# An antibody Fv against an extradiol dioxygenase

A phenylalanine on one of the target's helices lay at the centre of this site, where the heavy and light chains of the starting antibody met around its ring. The target was an extradiol ring-cleavage dioxygenase from Actinomycetota, or possibly one domain of it.

Target sequence: MSLDRFNPDLAVHRLVQELKRDRILREEFERDPAAVAERSGLSAAEVAAIRGRDFKALFELGMHPFLLGQLSRLIFGTTEGTATSAAAEALVASLRGEDAPAS

Starting Fv: VH: QVQLVQSGAEVKKPGSSVKVSCKASGYTITSYSTHWVRQAPGQGLEWIGYIFPRGGSLEYNQKFKDKATITADESTNTAYMELSSLRSEDTAVYYCARWEDDDDYWGQGTLVTVSS VL: DIQMTQSPSTLSASVGDRVTITCSASSSVFFLHWYQQKPGKAPKLLIYTASNLQSGVPARFSGSGSGTEFTLTISSLQPDDFATYYCHQALFPPLTFGQGTKVEVK

Co-folded model of the target and the binder:
Amino acid sequence: MSLDRFNPDLAVHRLVQELKRDRILREEFERDPAAVAERSGLSAAEVAAIRGRDFKALFELGMHPFLLGQLSRLIFGTTEGTATSAAAEALVASLRGEDAPAS
Amino acid sequence: QVQLVQSGAEVKKPGSSVKVSCKASGYTITSYSTHWVRQAPGQGLEWIGYIFPRGGSLEYNQKFKDKATITADESTNTAYMELSSLRSEDTAVYYCARWEDDDDYWGQGTLVTVSS
Amino acid sequence: DIQMTQSPSTLSASVGDRVTITCSASSSVFFLHWYQQKPGKAPKLLIYTASNLQSGVPARFSGSGSGTEFTLTISSLQPDDFATYYCHQALFPPLTFGQGTKVEVK
């Protein structure tokens, strides 16, 4: 693991904060996460990782693991109240370097 | 060097409140998460919650949602945890900790004793 | 919530013994850490992310496992190793600890 991996100023951290505050933005994100990420000023690497549900890439870009967990739930949608296990399984699989089949 | 120094032990009556401080040195406290963990006498560790101010994240264990209030003050580089409506079962050592990535740092612990 | 169950709860051992402590998670975890705690002291990180030895921790400590089943091993127990050990998952709030394993003198 990189000694200097963590980046407290990573732009996706700001987006997660905005999504917590703004129900309308959160609903837009659930529909099209990549479009919201792009117009929120995230880097091309961040947008691509969100589009592909590549949580390992976000982690390696410096994302805080708890915000990464929150982001996974936002990508999988809050309309699935018990979908946290699906988000969690995808997150763990990605961090281990295992793509979920049929993802 | 990274260090977390907590406020001293407290003896409190039931129904009162207590605010435990956790002063960070060697880093900016708002740039990292600060976790609070408790350990009742002879018992294991329980996670209370955490705050990551720069990331806008504040999460509580549901068990402590109505008991604990976690804050941080960048100007004093100090995190706080306030416990309200204290009861005897709140007697425990309370730790603050930082544990991003492969590093961890713990405060020395603050004993809060609740008795009449 | 992810439950972390350690086995055994208490272990009696002699200096020189090989000690094995297991930790079972109710669902898959990733940031699985092992801590050592002595009375009156804060926990001390030994192993992070299942198998990585923290700086300054003796090589007799090792960790293994993935998914839901994890093991802490002390290859040859030393007097300094009599303590309580906790596993901990640090990815999914609420963060959870195992109930602890006390390693005591036989």

Nothing was measured: the structures were computed, and each ranking reflects a model's assessment of the predicted interface. Residues are numbered sequentially along each chain, without an antibody numbering scheme. Every trial was compared with the parent, the best design up to that point.

## The aromatic contacts

Trial 1 combined heavy Phe52→Tyr with light Leu91→Tyr. The phenylalanine had packed against target Phe6, Pro8, His13, His64 and Leu67, and the leucine against target Pro65 and Leu91. The variant ranked far lower, and the model could not place it reliably. A buried hydroxyl or excess bulk may have been responsible, but the replacements could not be judged separately.

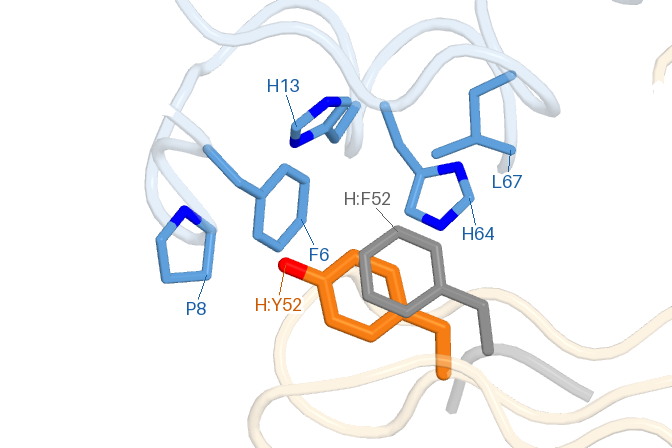
Heavy Phe52→Tyr beside target Phe6, Pro8, His13, His64 and Leu67, with the old side chain gray, the new one orange and the target blue. Throughout, dashed lines are the polar contacts of just the one model drawn; the text goes by what most predictions agree on, which may be fewer bonds.

Trial 2 made heavy Tyr50→Phe and light Phe31→Ala. Tyr50 had rested on the central ring, target Phe66, while Phe31 had covered target Phe59, Pro65 and Leu95. This pair also ranked far lower, with no dependable pose. Alanine would leave that hydrophobic patch largely uncovered, although the missing tyrosine hydroxyl might have mattered too.

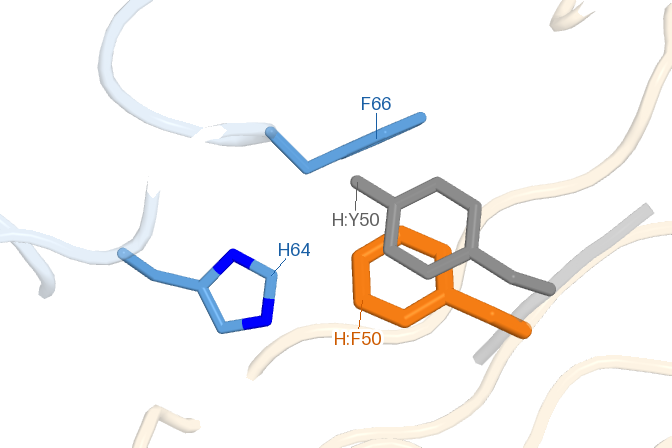
Heavy Tyr50→Phe with target His64 and Phe66.

## CDR-H2 and the polar edge

In trial 3, heavy Ser57→Asp accompanied heavy Trp99→Ile. The old residues had only grazed target Leu67 and Phe66, respectively. The design ranked higher and became the parent. Asp57 formed a salt bridge with target Lys20, hydrogen-bonded to Gln17 and Gln70, and packed on Leu67, while Ile99 made no lasting target contact. A carboxylate plausibly suited this polar, basic edge, though removing the tryptophan may also have helped: heavy Trp47 and light Pro93 now reached target Phe66.

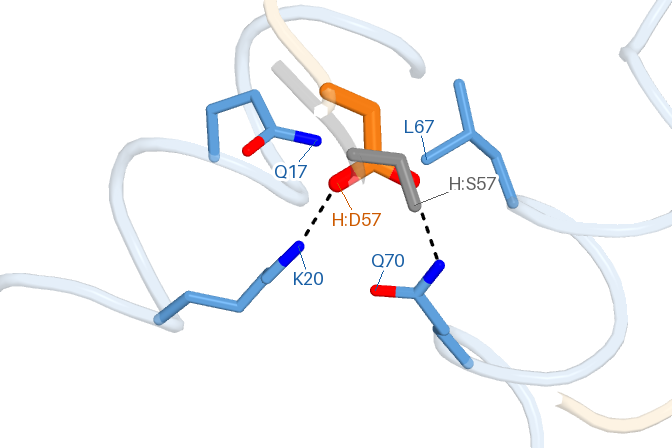
Heavy Ser57→Asp among target Gln17, Lys20, Leu67 and Gln70.

Trial 4 paired heavy Gly56→Asp with light Phe31→Trp. The glycine had brushed target Gln17, and the phenylalanine still lay on target Phe59, Pro65 and Leu95. The result ranked lower. Asp56 gained a salt bridge to target Arg21 and Trp31 covered the same patch, but light Leu91 lost target Pro65. These contacts did not clearly explain the decline.

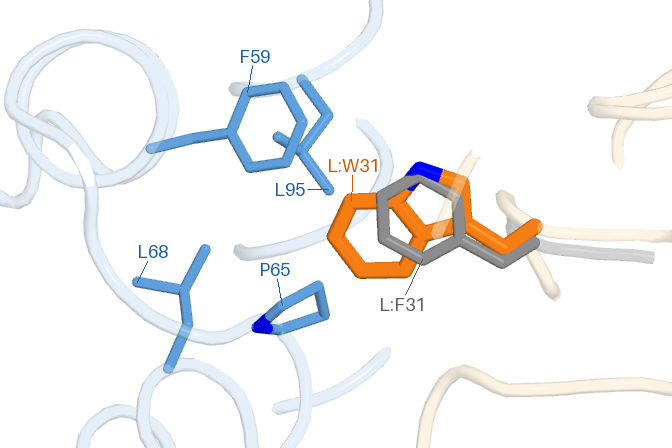
Light Phe31→Trp with target Phe59, Pro65, Leu68 and Leu95.

Trial 5 introduced heavy Tyr50→Ile, at the contact with target Phe66, and heavy Gly56→Ser, near target Gln17. It ranked far below the parent. Ile50 still touched Phe66 and Ser56 held no stable contact, while heavy Phe52 shifted from target Phe6 and Pro8 toward Phe66. Either replacement could have disturbed how CDR-H2 sat.

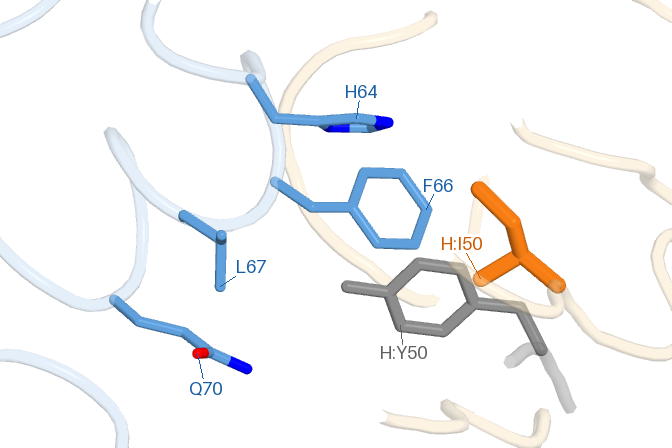
Heavy Tyr50→Ile near target His64, Phe66, Leu67 and Gln70.

Trial 6 tested heavy Tyr50→Arg with light Ser28→Leu. The tyrosine had packed on target Phe66, and the serine had skimmed target Ala88, Glu89 and Val92. Again the ranking was far lower. Arg50 kept Phe66 and Leu28 merely grazed target Ala83, while heavy Glu59 lost a salt bridge to target Lys20. Phenylalanine, isoleucine and arginine had now all fared badly at heavy position 50, suggesting that both ring and hydroxyl mattered, though each came with another replacement.

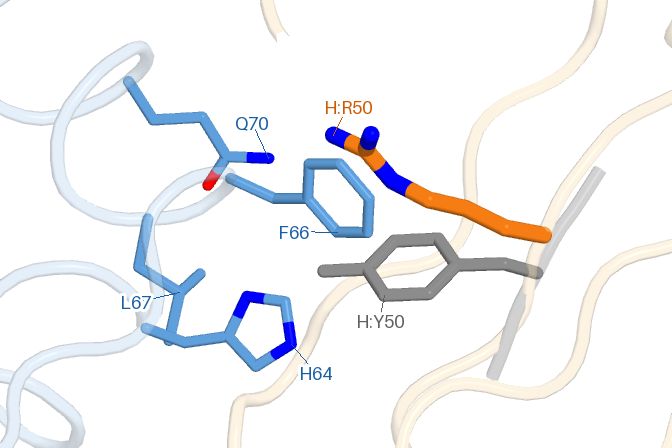
Heavy Tyr50→Arg near target His64, Phe66, Leu67 and Gln70.

## The light-chain loops and the CDR-H2 turn

Trial 7 brought together light Ser28→Asp and light Leu91→Arg. The serine had been close to target Ala88, Glu89 and Val92, and the leucine had packed on target Pro65 and Leu91. The variant ranked far lower and had no trustworthy pose. Arginine may have been hard to accommodate on a nonpolar surface, and aspartate may have been repelled by target Glu89.

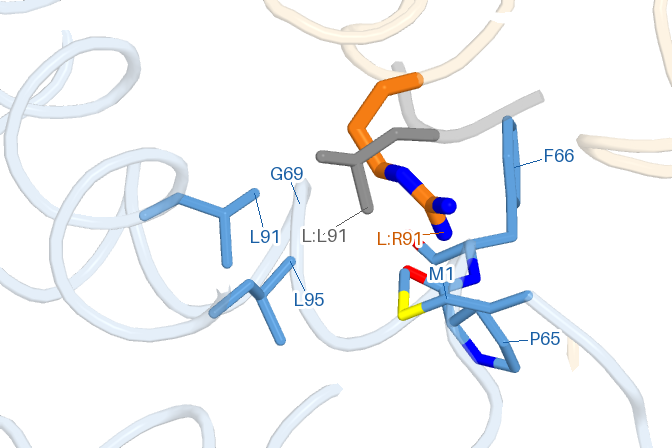
Light Leu91→Arg with target Pro65, Phe66, Leu91 and Leu95.

Trial 8 made heavy Gly55→Ser and light Val29→Asp. The glycine had sat loosely against target Pro8, His13, Gln17 and Leu67, and the valine had just reached target Val92. Far lower in rank, this design also left the model unsure of its placement. Both replacements added polarity near hydrophobic surfaces, and losing the valine might have unsettled CDR-L1 itself.

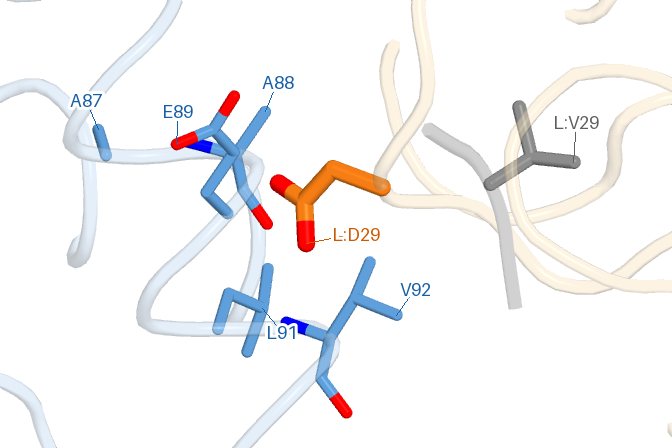
Light Val29→Asp, overlaid on the parent's pose, near target Ala88, Glu89, Leu91 and Val92.

Trial 9 combined heavy Gly55→Phe with light Ala90→Leu. The glycine had made the same faint contacts, and the alanine had lightly touched target Pro65 and Phe66. The variant ranked higher, and both replacements were carried forward. Phe55 packed on target Pro8, His13, His64 and Leu67, taking over Pro8 and Leu67 from heavy Phe52. Leu90 packed on target Phe66, and heavy Tyr50 gained a hydrogen bond to target Gln70. The larger hydrophobic side chains probably filled spare room, though their shares of the gain were unresolved.

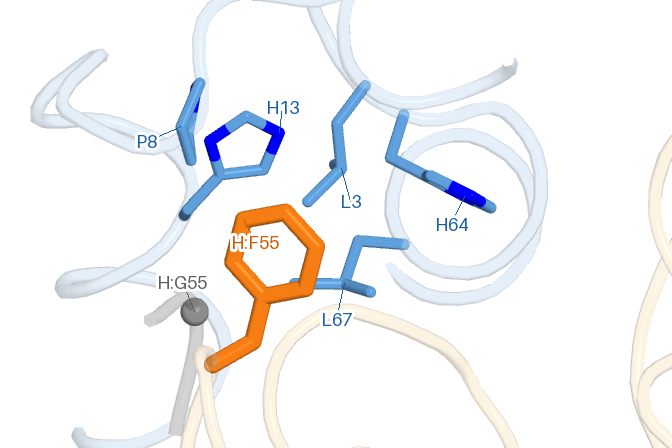
Heavy Gly55→Phe with target Pro8, His13, His64 and Leu67.

Trial 10 paired light Phe31→Trp with light Pro93→Thr. Phe31 had covered target Phe59, Pro65 and Leu95, while Pro93 had packed on target Gln70 and hydrogen-bonded through its backbone to target Arg73. This design ranked above the parent and replaced it. Trp31 kept the same partners, and Thr93 added a side-chain hydrogen bond to Arg73 while retaining the backbone one. Heavy Asp101 and Asp102 lost salt bridges to target Arg5, with Asp102 now bonding to the backbone of target Ser2. Because Trp31 had also appeared in the lower-ranked trial 4, threonine seemed the likelier contributor, although the parents differed.

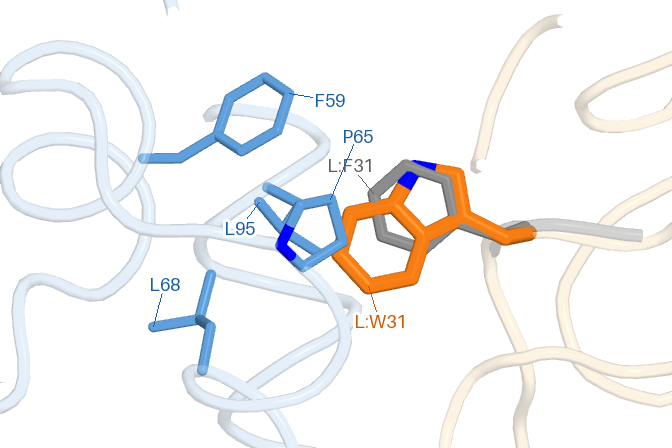
Light Phe31→Trp against target Phe59, Pro65, Leu68 and Leu95.

Trial 11 made heavy Phe55→Lys and light Thr93→Leu. The ring had been lying against target Phe6, Pro8, His13 and Leu67, and the threonine had bonded to target Arg73. The pair ranked far lower, without a reliable pose. Lysine would bring charge into a largely nonpolar patch, and leucine lacked the hydroxyl, so either could have been costly.

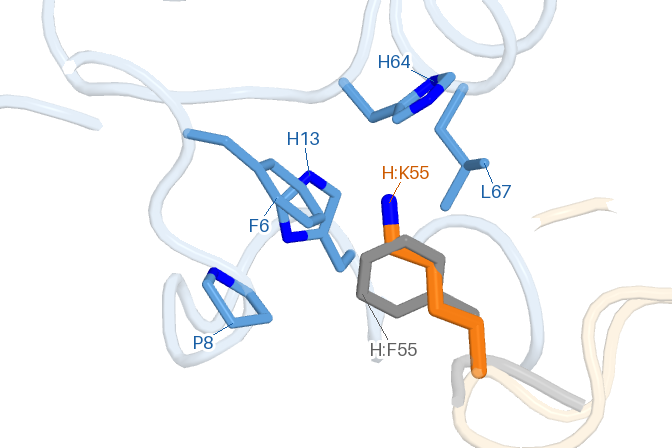
Heavy Phe55→Lys, overlaid on the parent's pose, near target Phe6, Pro8, His13 and Leu67.

## CDR-L3 and the rim

Trial 12 joined heavy Asp102→Ser to light Phe92→Glu. The aspartate had touched target Met1 and bonded to the Ser2 backbone; the phenylalanine had nestled among target Gly69, Arg73, Thr84, Ala87, Ala88 and Leu91. The design ranked much lower. Ser102 only brushed target Leu3, and Glu92 only target Ala88. Losing the ring's broad packing was the likelier cause, and glutamate formed no compensating salt bridge with Arg73.

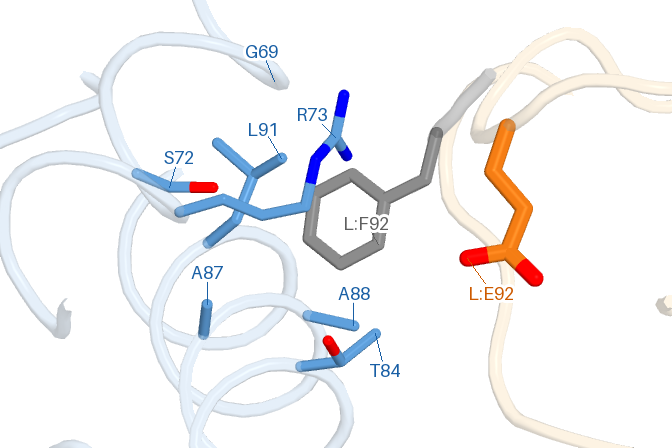
Light Phe92→Glu among target Gly69, Arg73, Thr84, Ala87, Ala88 and Leu91.

Trial 13 tested light Leu91→Phe and light Leu95→Ala. The first leucine had packed on target Ala88, Leu91 and Val92, the second on target Phe66. Together the replacements ranked far lower. Phe91 kept target Leu91 and Val92 but lost Ala88, and Ala95 no longer reached Phe66. Uncovering the central ring probably hurt. Light position 91 may also have had limited room, since tyrosine, arginine and phenylalanine all appeared in much lower-ranked pairs.

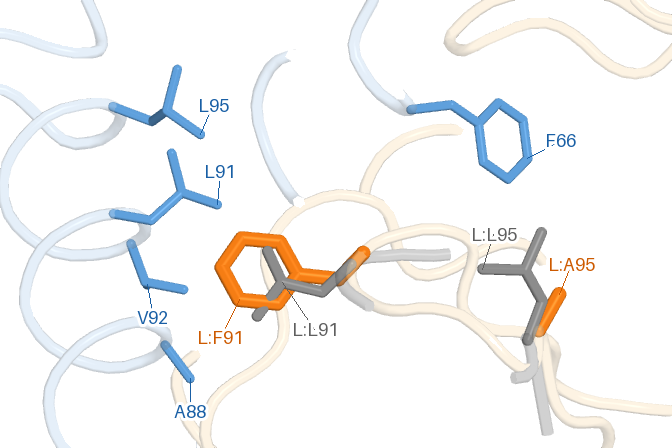
Light Leu91→Phe and Leu95→Ala with target Phe66, Ala88, Leu91 and Val92.

Trial 14 made heavy Gly56→Lys and light Ser27→Tyr. The glycine backbone had hydrogen-bonded to target Arg21, and the serine had grazed target Ser85 and Ala88. The ranking was essentially unchanged, so the parent stayed. Lys56 preserved the backbone bond and Tyr27 packed on target Thr84 and Ser85, while heavy Asp101 lost target Met1. The extra packing at the rim apparently brought no net benefit.

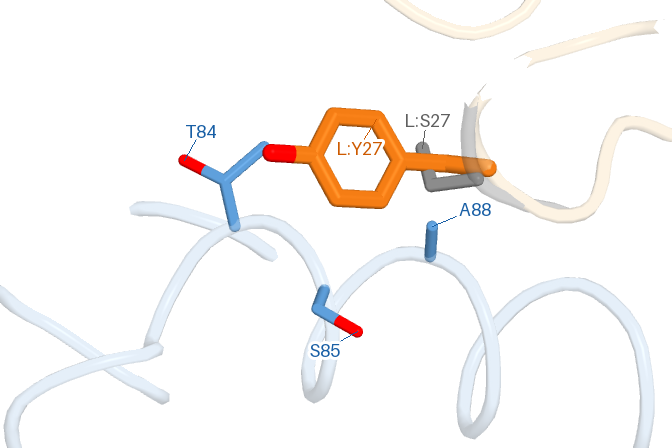
Light Ser27→Tyr beside target Thr84, Ser85 and Ala88.

Trial 15 combined heavy Tyr32→Arg with heavy Glu100→Asp. The tyrosine had packed on target Leu3; the glutamate had touched target Met1 and hydrogen-bonded to His64. The variant ranked about level with the parent and was not kept. Arg32 made only glancing contact with Leu3, and the shorter Asp100 had no steady partner, suggesting that these contacts contributed little.

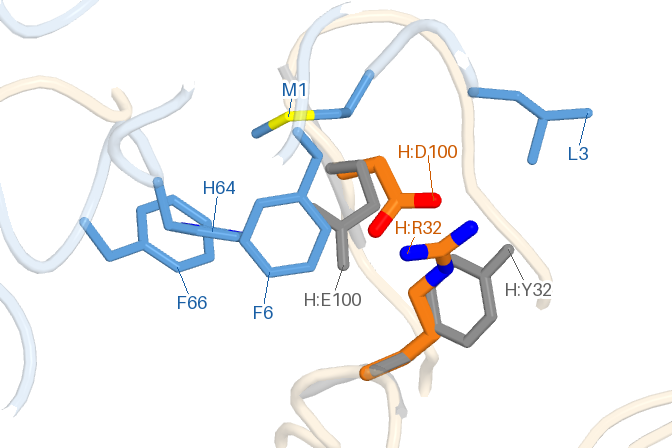
Heavy Glu100→Asp and Tyr32→Arg near target Met1, Leu3 and His64.

## The interface as a whole

The best design came from trial 10. It ranked far higher than the start and had a confidently predicted interface, carrying heavy Phe55, Asp57 and Ile99 and light Trp31, Leu90 and Thr93.

Final Fv: VH: QVQLVQSGAEVKKPGSSVKVSCKASGYTITSYSTHWVRQAPGQGLEWIGYIFPRFGDLEYNQKFKDKATITADESTNTAYMELSSLRSEDTAVYYCARIEDDDDYWGQGTLVTVSS VL: DIQMTQSPSTLSASVGDRVTITCSASSSVFWLHWYQQKPGKAPKLLIYTASNLQSGVPARFSGSGSGTEFTLTISSLQPDDFATYYCHQLLFTPLTFGQGTKVEVK

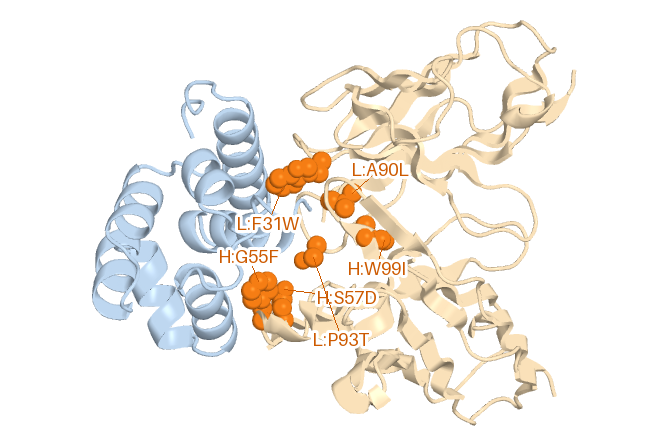
The final complex, with the target pale blue, the binder pale orange and the side chains that differ from the start shown as orange spheres.

All replacements were made in pairs, so preferences at single positions remain inferences. The predictions favored enclosing target Phe66 with heavy Tyr50 and light Leu90 and Leu95. On either side they favored aromatic rings: heavy Phe52 and Phe55 over the target's Phe6, Pro8, His13, His64 and Leu67, light Phe or Trp at 31 over target Phe59, Pro65 and Leu95, and light Phe92 between target Gly69 and Ala88. Leucine was preferred at light 91.

At the polar edges, they favored an acid at heavy 57 for target Gln17, Lys20 and Gln70, and a small hydroxyl-bearing side chain at light 93 for target Arg73. Light 27 and heavy 32 and 100 appeared more tolerant. The predictions argued against replacing heavy Tyr50, enlarging light Leu91, trimming light 31 or 95 to alanine, and putting charges into the hydrophobic patches.